# Nanobody mutations against a Rothia ImmA/IrrE family metallo-endopeptidase

The target is an ImmA/IrrE family metallo-endopeptidase from Rothia, possibly a single domain of it: MLFEHTFDLPVPIPPHIEIHPTHLTHAAAYTDGIKCIWIDRTLTRIEARCAITHELMHIARGDTCATSKRERRARRATALALLPRIPHGIKDMPLQTVADEHNVTPAVLTDRILIERGEL

The starting nanobody, numbered sequentially along its chain: QVQLVESGGGSVQAGGSLRLSCAASGSISSFYVVGWFRQAPGKEREGVAALYIPVDITYYANSVKGRFTVSLDNAKNTVYLQMNSLKPEDTALYYCAARLDGSSAAFRSYFYDYWGQGTQVTVSA

The predicted pose of the binder on its target:
Amino acid sequence: MLFEHTFDLPVPIPPHIEIHPTHLTHAAAYTDGIKCIWIDRTLTRIEARCAITHELMHIARGDTCATSKRERRARRATALALLPRIPHGIKDMPLQTVADEHNVTPAVLTDRILIERGEL
Amino acid sequence: QVQLVESGGGSVQAGGSLRLSCAASGSISSFYVVGWFRQAPGKEREGVAALYIPVDITYYANSVKGRFTVSLDNAKNTVYLQMNSLKPEDTALYYCAARLDGSSAAFRSYFYDYWGQGTQVTVSA
């Protein structure tokens, strides 16, 4: 079964990438920045979709160690990949409803809105 | 260091209301997210509500939707949890928590950097 299909990922997974469902107690996911993504088994489908996309953004840039700049860049890339256009209903609907309808976490929606404001 | 202090807990009969407060020592408007969690005896800590401060996004556990409301008072540097139509199963120790930088998960406790010591809510039948 392909992870791209299972989680409706916005980008294809390069063939050398390994995704490892596991027990994590201190993070949703992490990566070596090269080929491996470890993801917590308890994530919801939406949480996993967002977390895998985020780790793929780190791998795409070769982020083998964490910095605040690398995390900010990955957050920006993730939000744009999952929400290429700002969602409809931002002004007219509860934002939790908008996030749910677009299969993103509230944090991804938050980051996408910050991008529109020039704040991320 | 940011310090968070909860208050407003107490005992109430089912159907009643309580308002919890989470006061911060630093500027709460600079936080990315403030969350409310609760832990009943013998159970795991669970997320209740969250407020994503820069965009004013509120998020609620299904068990409390329509009964609980989270809000921010910038002037008092305080986040509130208004709890209405309380049920005995809402009995728990309630914690506020905060994170300064972006996070992907509203109800995952490992995303929160700062925690209060908790305030007890007891709802009798």
């Amino acid at each position: 079964m392909l992870f791209e299909h299972t989680f409706d990922l916005p980008v294809p997974i390069p063939p050398h990438i390994e995704i490892h469902p596991t027990h994590l107690t201190h993070a949703a996911a992490y990566t070596d920045g090269i080929k491996c993504i470890w993801i917590d088994r308890t994530l919801t489908r939406i949480e996993a979709r967002c977390a895998i996309t985020h780790e793929l953004m780190h791998i795409a840039r070769g982020d083998t160690c964490a910095t605040s700049k690398r995390e900010r860049r990955a957050r920006r890339a993730t939000a744009l990949a999952l929400l290429p256009r700002i969602p409809h209903g931002i002004k007219d609907m509860p934002l939790q409803t908008v996030a749910d309808e677009h299969n993103v976490t509230p944090a991804v929606l938050t980051d996408r809105i910050l991008i529109e404001r020039g704040e991320l | 260091q940011v310090q968070l202090v909860e208050s407003g807990g107490g005992s109430v009969q089912a159907g009643g209301s309580l308002r919890l407060s989470c006061a911060a020592s630093g500027s709460i408007s600079s936080f990315y997210v403030v969350g409310w969690f609760r832990q009943a005896p013998g159970k795991e800590r669970e997320g209740v509500a969250a407020l994503y401060i820069p965009v004013d996004i509120t998020y609620y556990a299904n068990s409390v939707k329509g009964r609980f409301t989270v809000s921010l008072d910038n002037a008092k540097n305080t986040v509130y949890l208004q709890m209405n139509s309380l049920k005995p199963e809402d009995t728990a120790l309630y914690y506020c928590a905060a994170r300064l930088d972006g996070s992907s998960a509203a109800f995952r406790s490992y995303f929160y950097d700062y925690w209060g010591q908790g305030t007890q809510v007891t709802v009798s039948a």

All structures and binding outcomes here are computed predictions rather than measurements.

## CDR3 and CDR1 around target A107

Trial 1 makes S103R in CDR3, and the binder is predicted to end up binding far worse than the starting design, our reference. The serine only grazes target A107, and with arginine there is no reliable model of the complex. A long, charged side chain may be hard to accommodate here, but there are no new contacts to check that against.

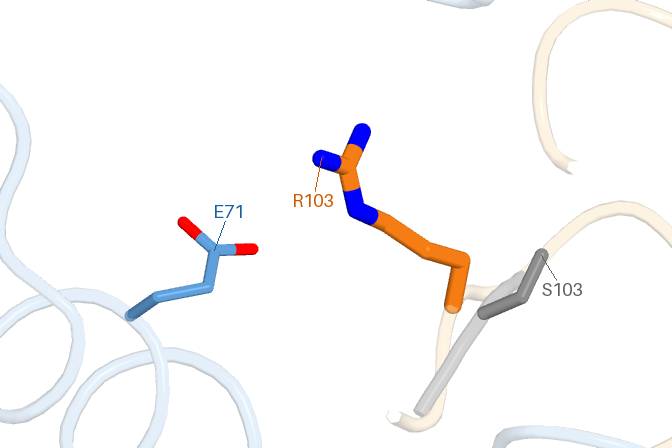
S103R near target E71, with the old side chain in gray, the new one in orange and target residues in blue. Throughout, dashed lines are the polar contacts of just the one model drawn; the description keeps to bonds found in a majority of the models.

Trial 2 is Y32T in CDR1, and one would expect this variant to bind much more weakly than the reference. The tyrosine lies against target T110 and hydrogen-bonds to D111 and the backbone of A107. Threonine yields no trustworthy docking arrangement. It has a hydroxyl too, but probably holds it too close to the binder's backbone to reach those partners.

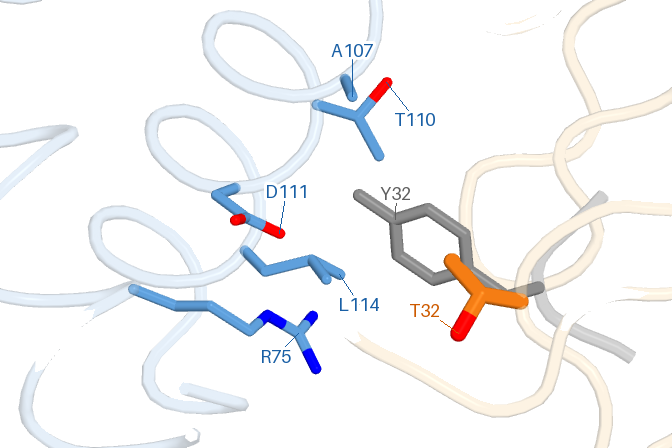
Y32T with target R75, A107, T110, D111 and L114.

For S104D in CDR3, trial 3, predicted binding is much higher. The serine brushes target A107, and the aspartate only brushes A51, T105 and A107, so the contacts do not explain the gain. An effect on loop shape or local charge is possible. S104D is carried forward into the reference.

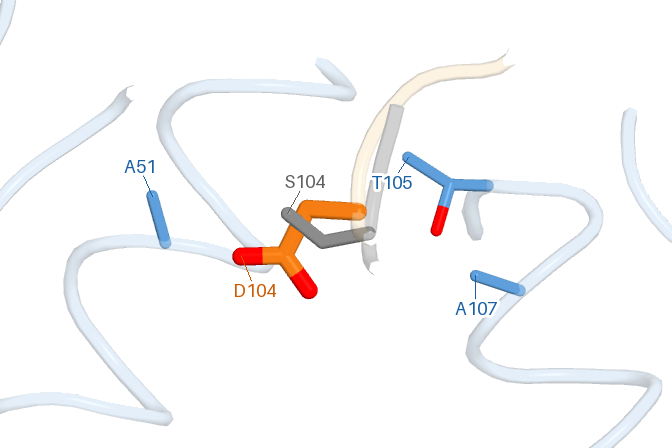
S104D with target A51, T105 and A107.

Trial 4 introduces S109P in CDR3, and the computed verdict is neutral for binding. Neither serine nor proline makes a lasting contact with the target, although binder A105 now rests against target E47. The loop seems to tolerate proline's restricted backbone here without profiting from it, and the reference keeps serine.

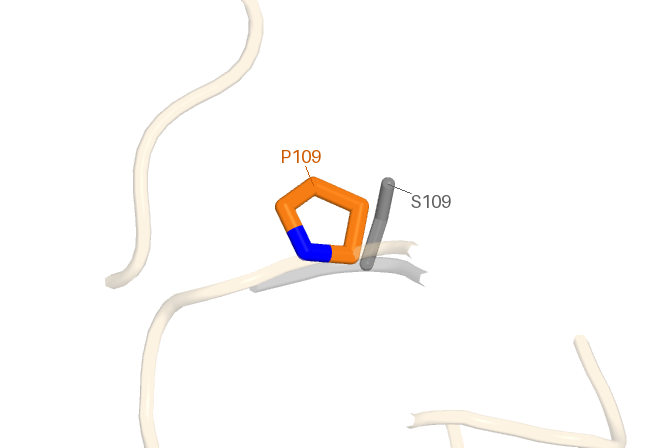
S109P, with no target residue close enough to be drawn.

In trial 5, the Y32G form of the binder is predicted to grip the target far less tightly. Glycine has nothing to replace the ring against target T110 or the hydrogen bonds to A107 and D111, and the complex cannot be modelled with confidence. Added flexibility in CDR1 may compound the loss.

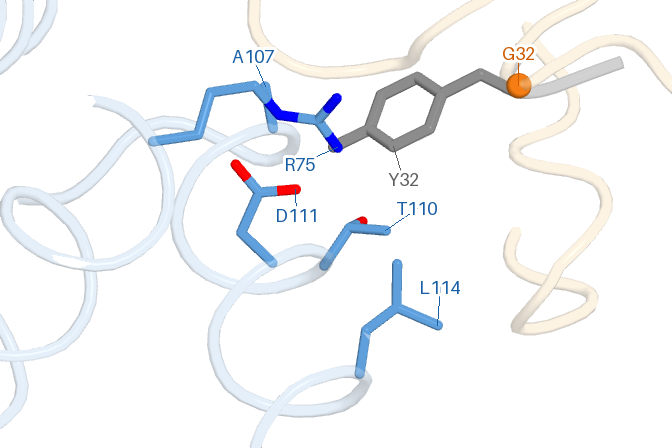
Y32G with target R75, A107, T110, D111 and L114.

## CDR3 and CDR2 on the target's loops and helices

Trial 6 is R108Y in CDR3, and its predicted effect on binding is detrimental. In the reference, the arginine forms a salt bridge with target E47, hydrogen-bonds to the side chain and backbone of T42, and leans on L43. Tyrosine instead lies against target A27, A28 and D40, hydrogen-bonding to D40, while binder Y110 loses touch with A27. A neutral ring apparently serves this acidic patch less well than a positive charge does.

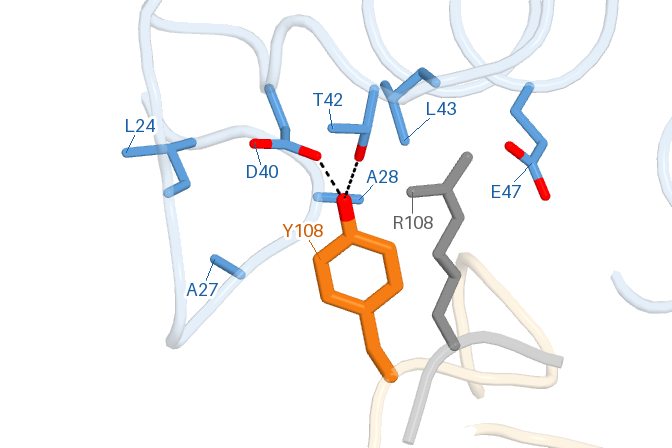
R108Y with target A27, A28, D40, T42, L43 and E47.

With I57P in CDR2, trial 7, the modelled binder ends up binding far worse. Isoleucine sits against target L95, L109 and T110, whereas proline reaches only L95. Binder V55 picks up a contact with target R117, which does not make up the difference. Proline probably covers too little of this hydrophobic patch, and it may also distort the binder's backbone.

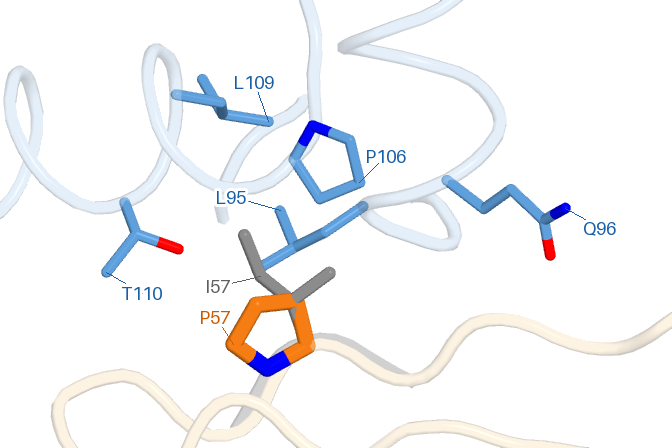
I57P with target L95, Q96, P106, L109 and T110.

One would expect the Y110Q variant of trial 8 to bind much more weakly than the reference. This CDR3 tyrosine lies along the target loop from T25 to A28, and glutamine keeps only T25. Binder F111 takes up contacts with target H26 and A27, and binder D104 with target A107, but the salt bridge from binder D101 to target R75 disappears. The broad ring likely both covers the target loop and helps position CDR3.

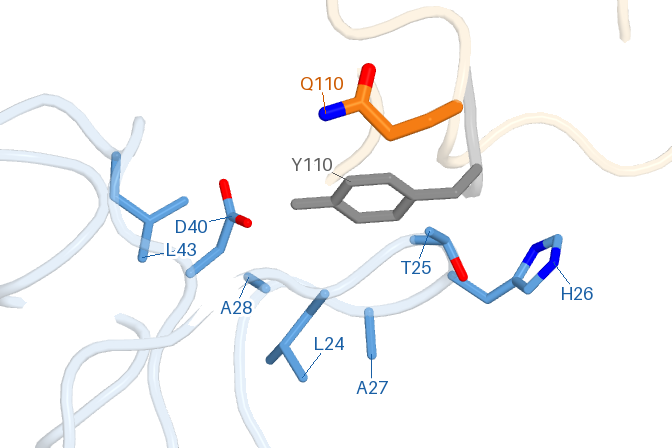
Y110Q with target T25, H26, A27, A28, D40 and L43.

For Y52Q in CDR2, trial 9, computed binding is much lower. The tyrosine presses against target P106 and A107, while glutamine merely skims these and T110. A hydrogen bond appears between binder Y110 and target D40 without rescuing the variant. Proline and alanine offer a compact nonpolar surface, which presumably suits a flat ring better than a flexible amide.

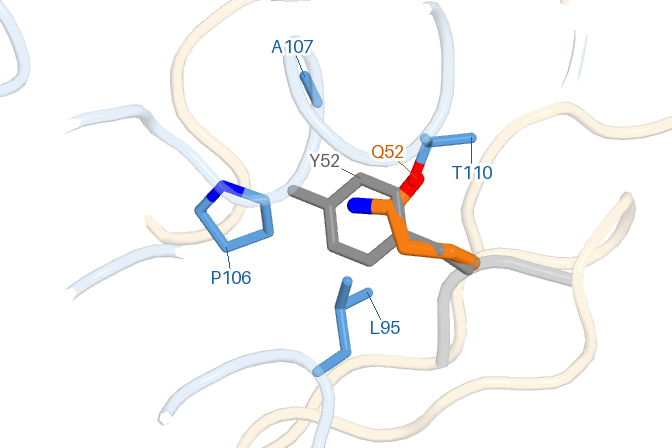
Y52Q with target L95, P106, A107 and T110.

## CDR1 and CDR2 along the target helices

Trial 10 makes Y32L, and the predicted verdict is strongly destabilizing for binding. Leucine retains hydrophobic bulk but cannot form the tyrosine's hydrogen bonds to target A107 and D111, and no dependable model of the complex emerges. Taken with threonine and glycine, this suggests that the site needs both the ring's reach and its polar tip.

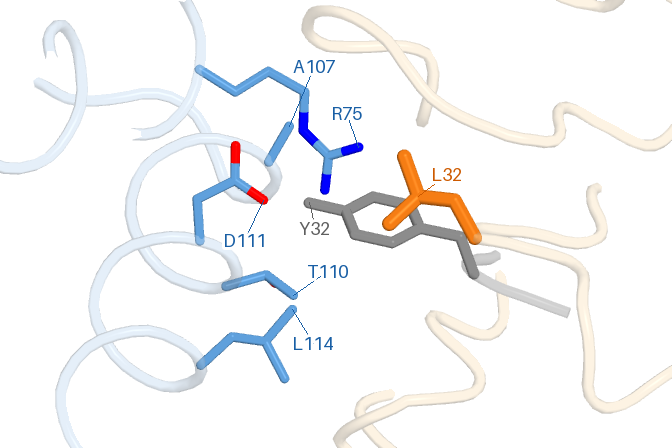
Y32L with target R75, A107, T110, D111 and L114.

In trial 11, the Y59N form is expected to grip the target about as tightly as the reference. This CDR2 tyrosine rests against target Q96 and P106, and the smaller asparagine keeps those contacts. The aromatic ring therefore looks dispensable here, though nothing is gained and the mutation is left behind.

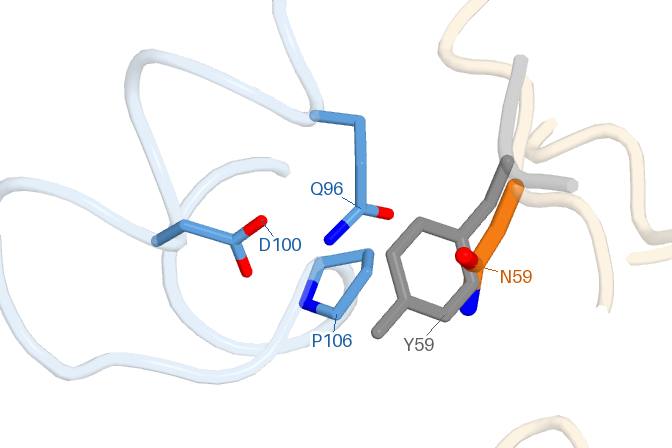
Y59N with target Q96, D100 and P106.

The predicted effect of Y32R, trial 12, is strongly detrimental. Arginine forms a salt bridge with target D111, but it also lies against the like-charged R75 and gives up the tyrosine's contacts with A107 and T110.

The binder shifts on the target. Its Y52 gains contact with target T110, and its Y59 with L95 and the backbone of P106. Meanwhile binder P54 loses its backbone hydrogen bond to target R117, and binder V55 comes away from T110 and I113. Repulsion may contribute, but what all the replacements tried at 32 share is that none reproduces tyrosine's combination of packing and hydrogen bonding.

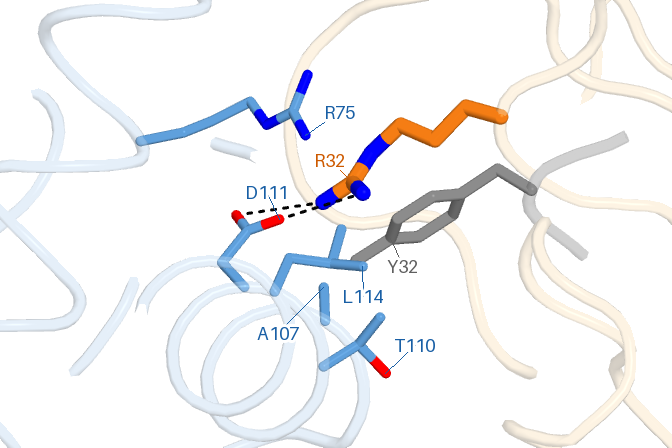
Y32R with target R75, A107, T110, D111 and L114.

As for I57L, trial 13, the binder is predicted to end up binding far better. Leucine keeps target L95 and L109 and trades T110 for P106, while binder Y52 now rests against T110. Leucine is the same size as isoleucine but branches farther from the backbone, so the gain probably comes from a better fit to the patch. Proline also lost T110, but without keeping L109 or reaching P106. I57L joins S104D in the reference.

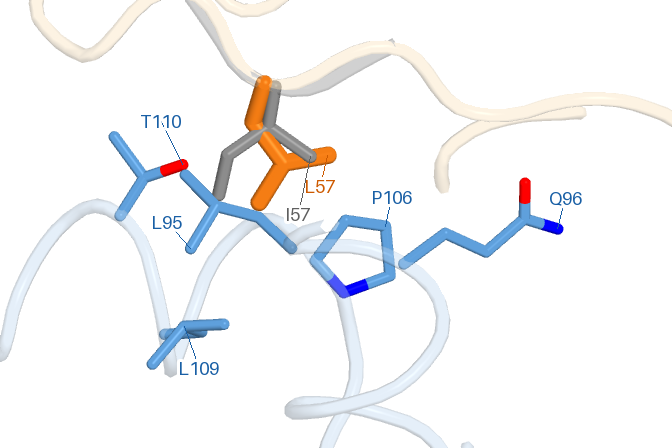
I57L with target L95, Q96, P106, L109 and T110.

## Contacts with target Q96 and R75

Trial 14 is Y59F, which one would expect to bind about as tightly as the new reference. Phenylalanine meets target Q96 and P106 as tyrosine does, and elsewhere binder F111 gains a contact with target A28. The hydroxyl appears to contribute little, consistent with the tolerance for asparagine. The reference is unchanged.

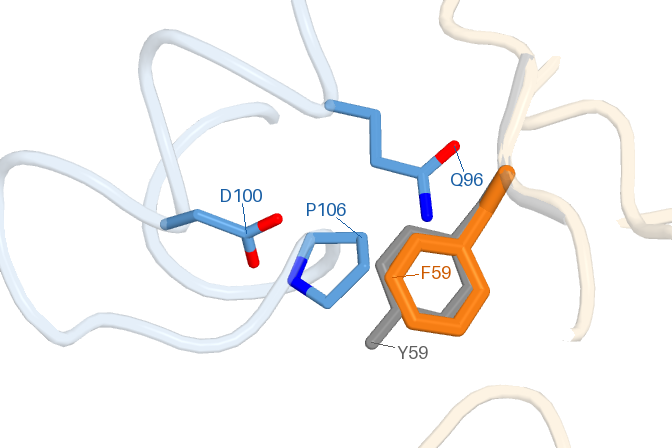
Y59F with target Q96, D100 and P106.

For D101S in CDR3, trial 15, predicted binding holds roughly steady. The aspartate's salt bridge with target R75 is lost and serine makes no persistent contact, while binder F111 again settles against target A28. The ion pair may be worth little, as is common when water competes for the charges. Its loss alone is thus unlikely to account for the Y110Q result. The reference keeps aspartate.

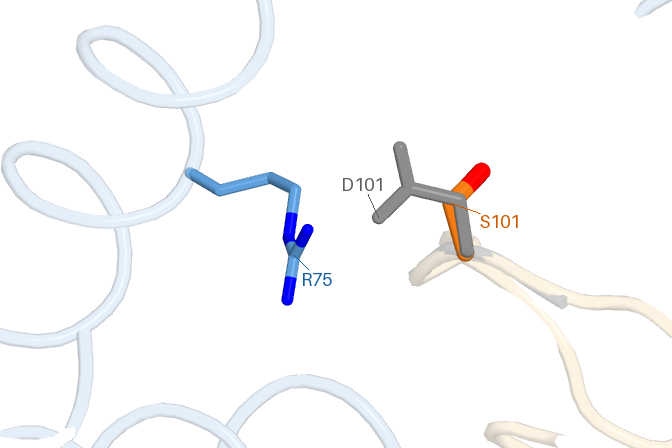
D101S with target R75.

Trial 16 makes Y59H, and the computed verdict is neutral for binding. Histidine keeps the contacts with target Q96 and P106 and adds a hydrogen bond to Q96. Binder Y32 now packs against target A107, binder S103 meets target R75, and binder D104 hydrogen-bonds to target T105, while binder Y52 leaves T110. These new contacts bring no clear net benefit, and the mutation is not kept.

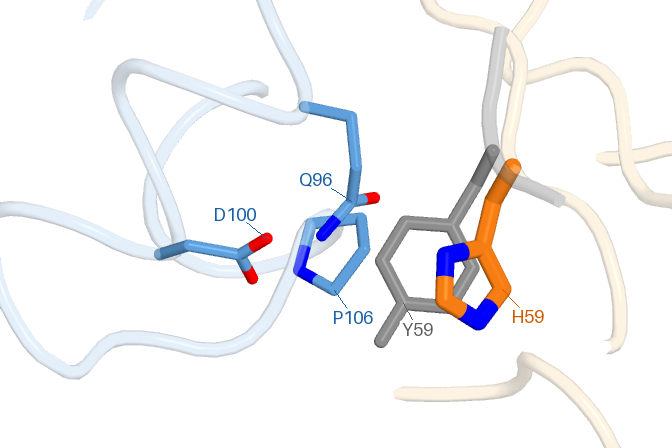
Y59H with target Q96, D100 and P106.

## What the target wants from a binder

The best design is the trial 13 variant, carrying S104D and I57L. Its interface is modelled with confidence, and it is predicted to bind far better than the starting nanobody.

Its sequence is: QVQLVESGGGSVQAGGSLRLSCAASGSISSFYVVGWFRQAPGKEREGVAALYIPVDLTYYANSVKGRFTVSLDNAKNTVYLQMNSLKPEDTALYYCAARLDGSDAAFRSYFYDYWGQGTQVTVSA

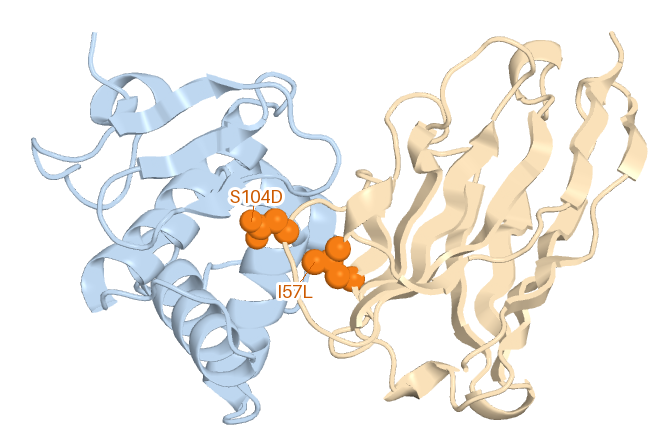
The final complex, with the target in pale blue, the binder in pale orange and the side chains changed by S104D and I57L as orange spheres.

Along the target's helices, the predictions favor tyrosine at binder 32, lying on T110 and hydrogen-bonding to A107 and D111. They also favor tyrosine at binder 52 over target P106 and A107, and leucine at binder 57 against target L95, P106 and L109. Binder P54, V55 and Y60 extend this surface to target I113, L114, R117 and Q96, but were not varied.

In CDR3, they favor arginine at 108 for the acidic patch of target D40 and E47, and tyrosine at 110 along the target loop from T25 to A28. Aspartate is preferred to serine at binder 104, for reasons the contacts leave open. Binder positions 59, 101 and 109 tolerate the replacements tried, with no clear predicted gain.

The models argue against threonine, glycine, leucine or arginine at binder 32, glutamine at 52 or 110, proline at 57, arginine at 103 and tyrosine at 108. They favor keeping the tyrosines at 32, 52 and 110 and the charge at 108, and refining the hydrophobic fit beside them.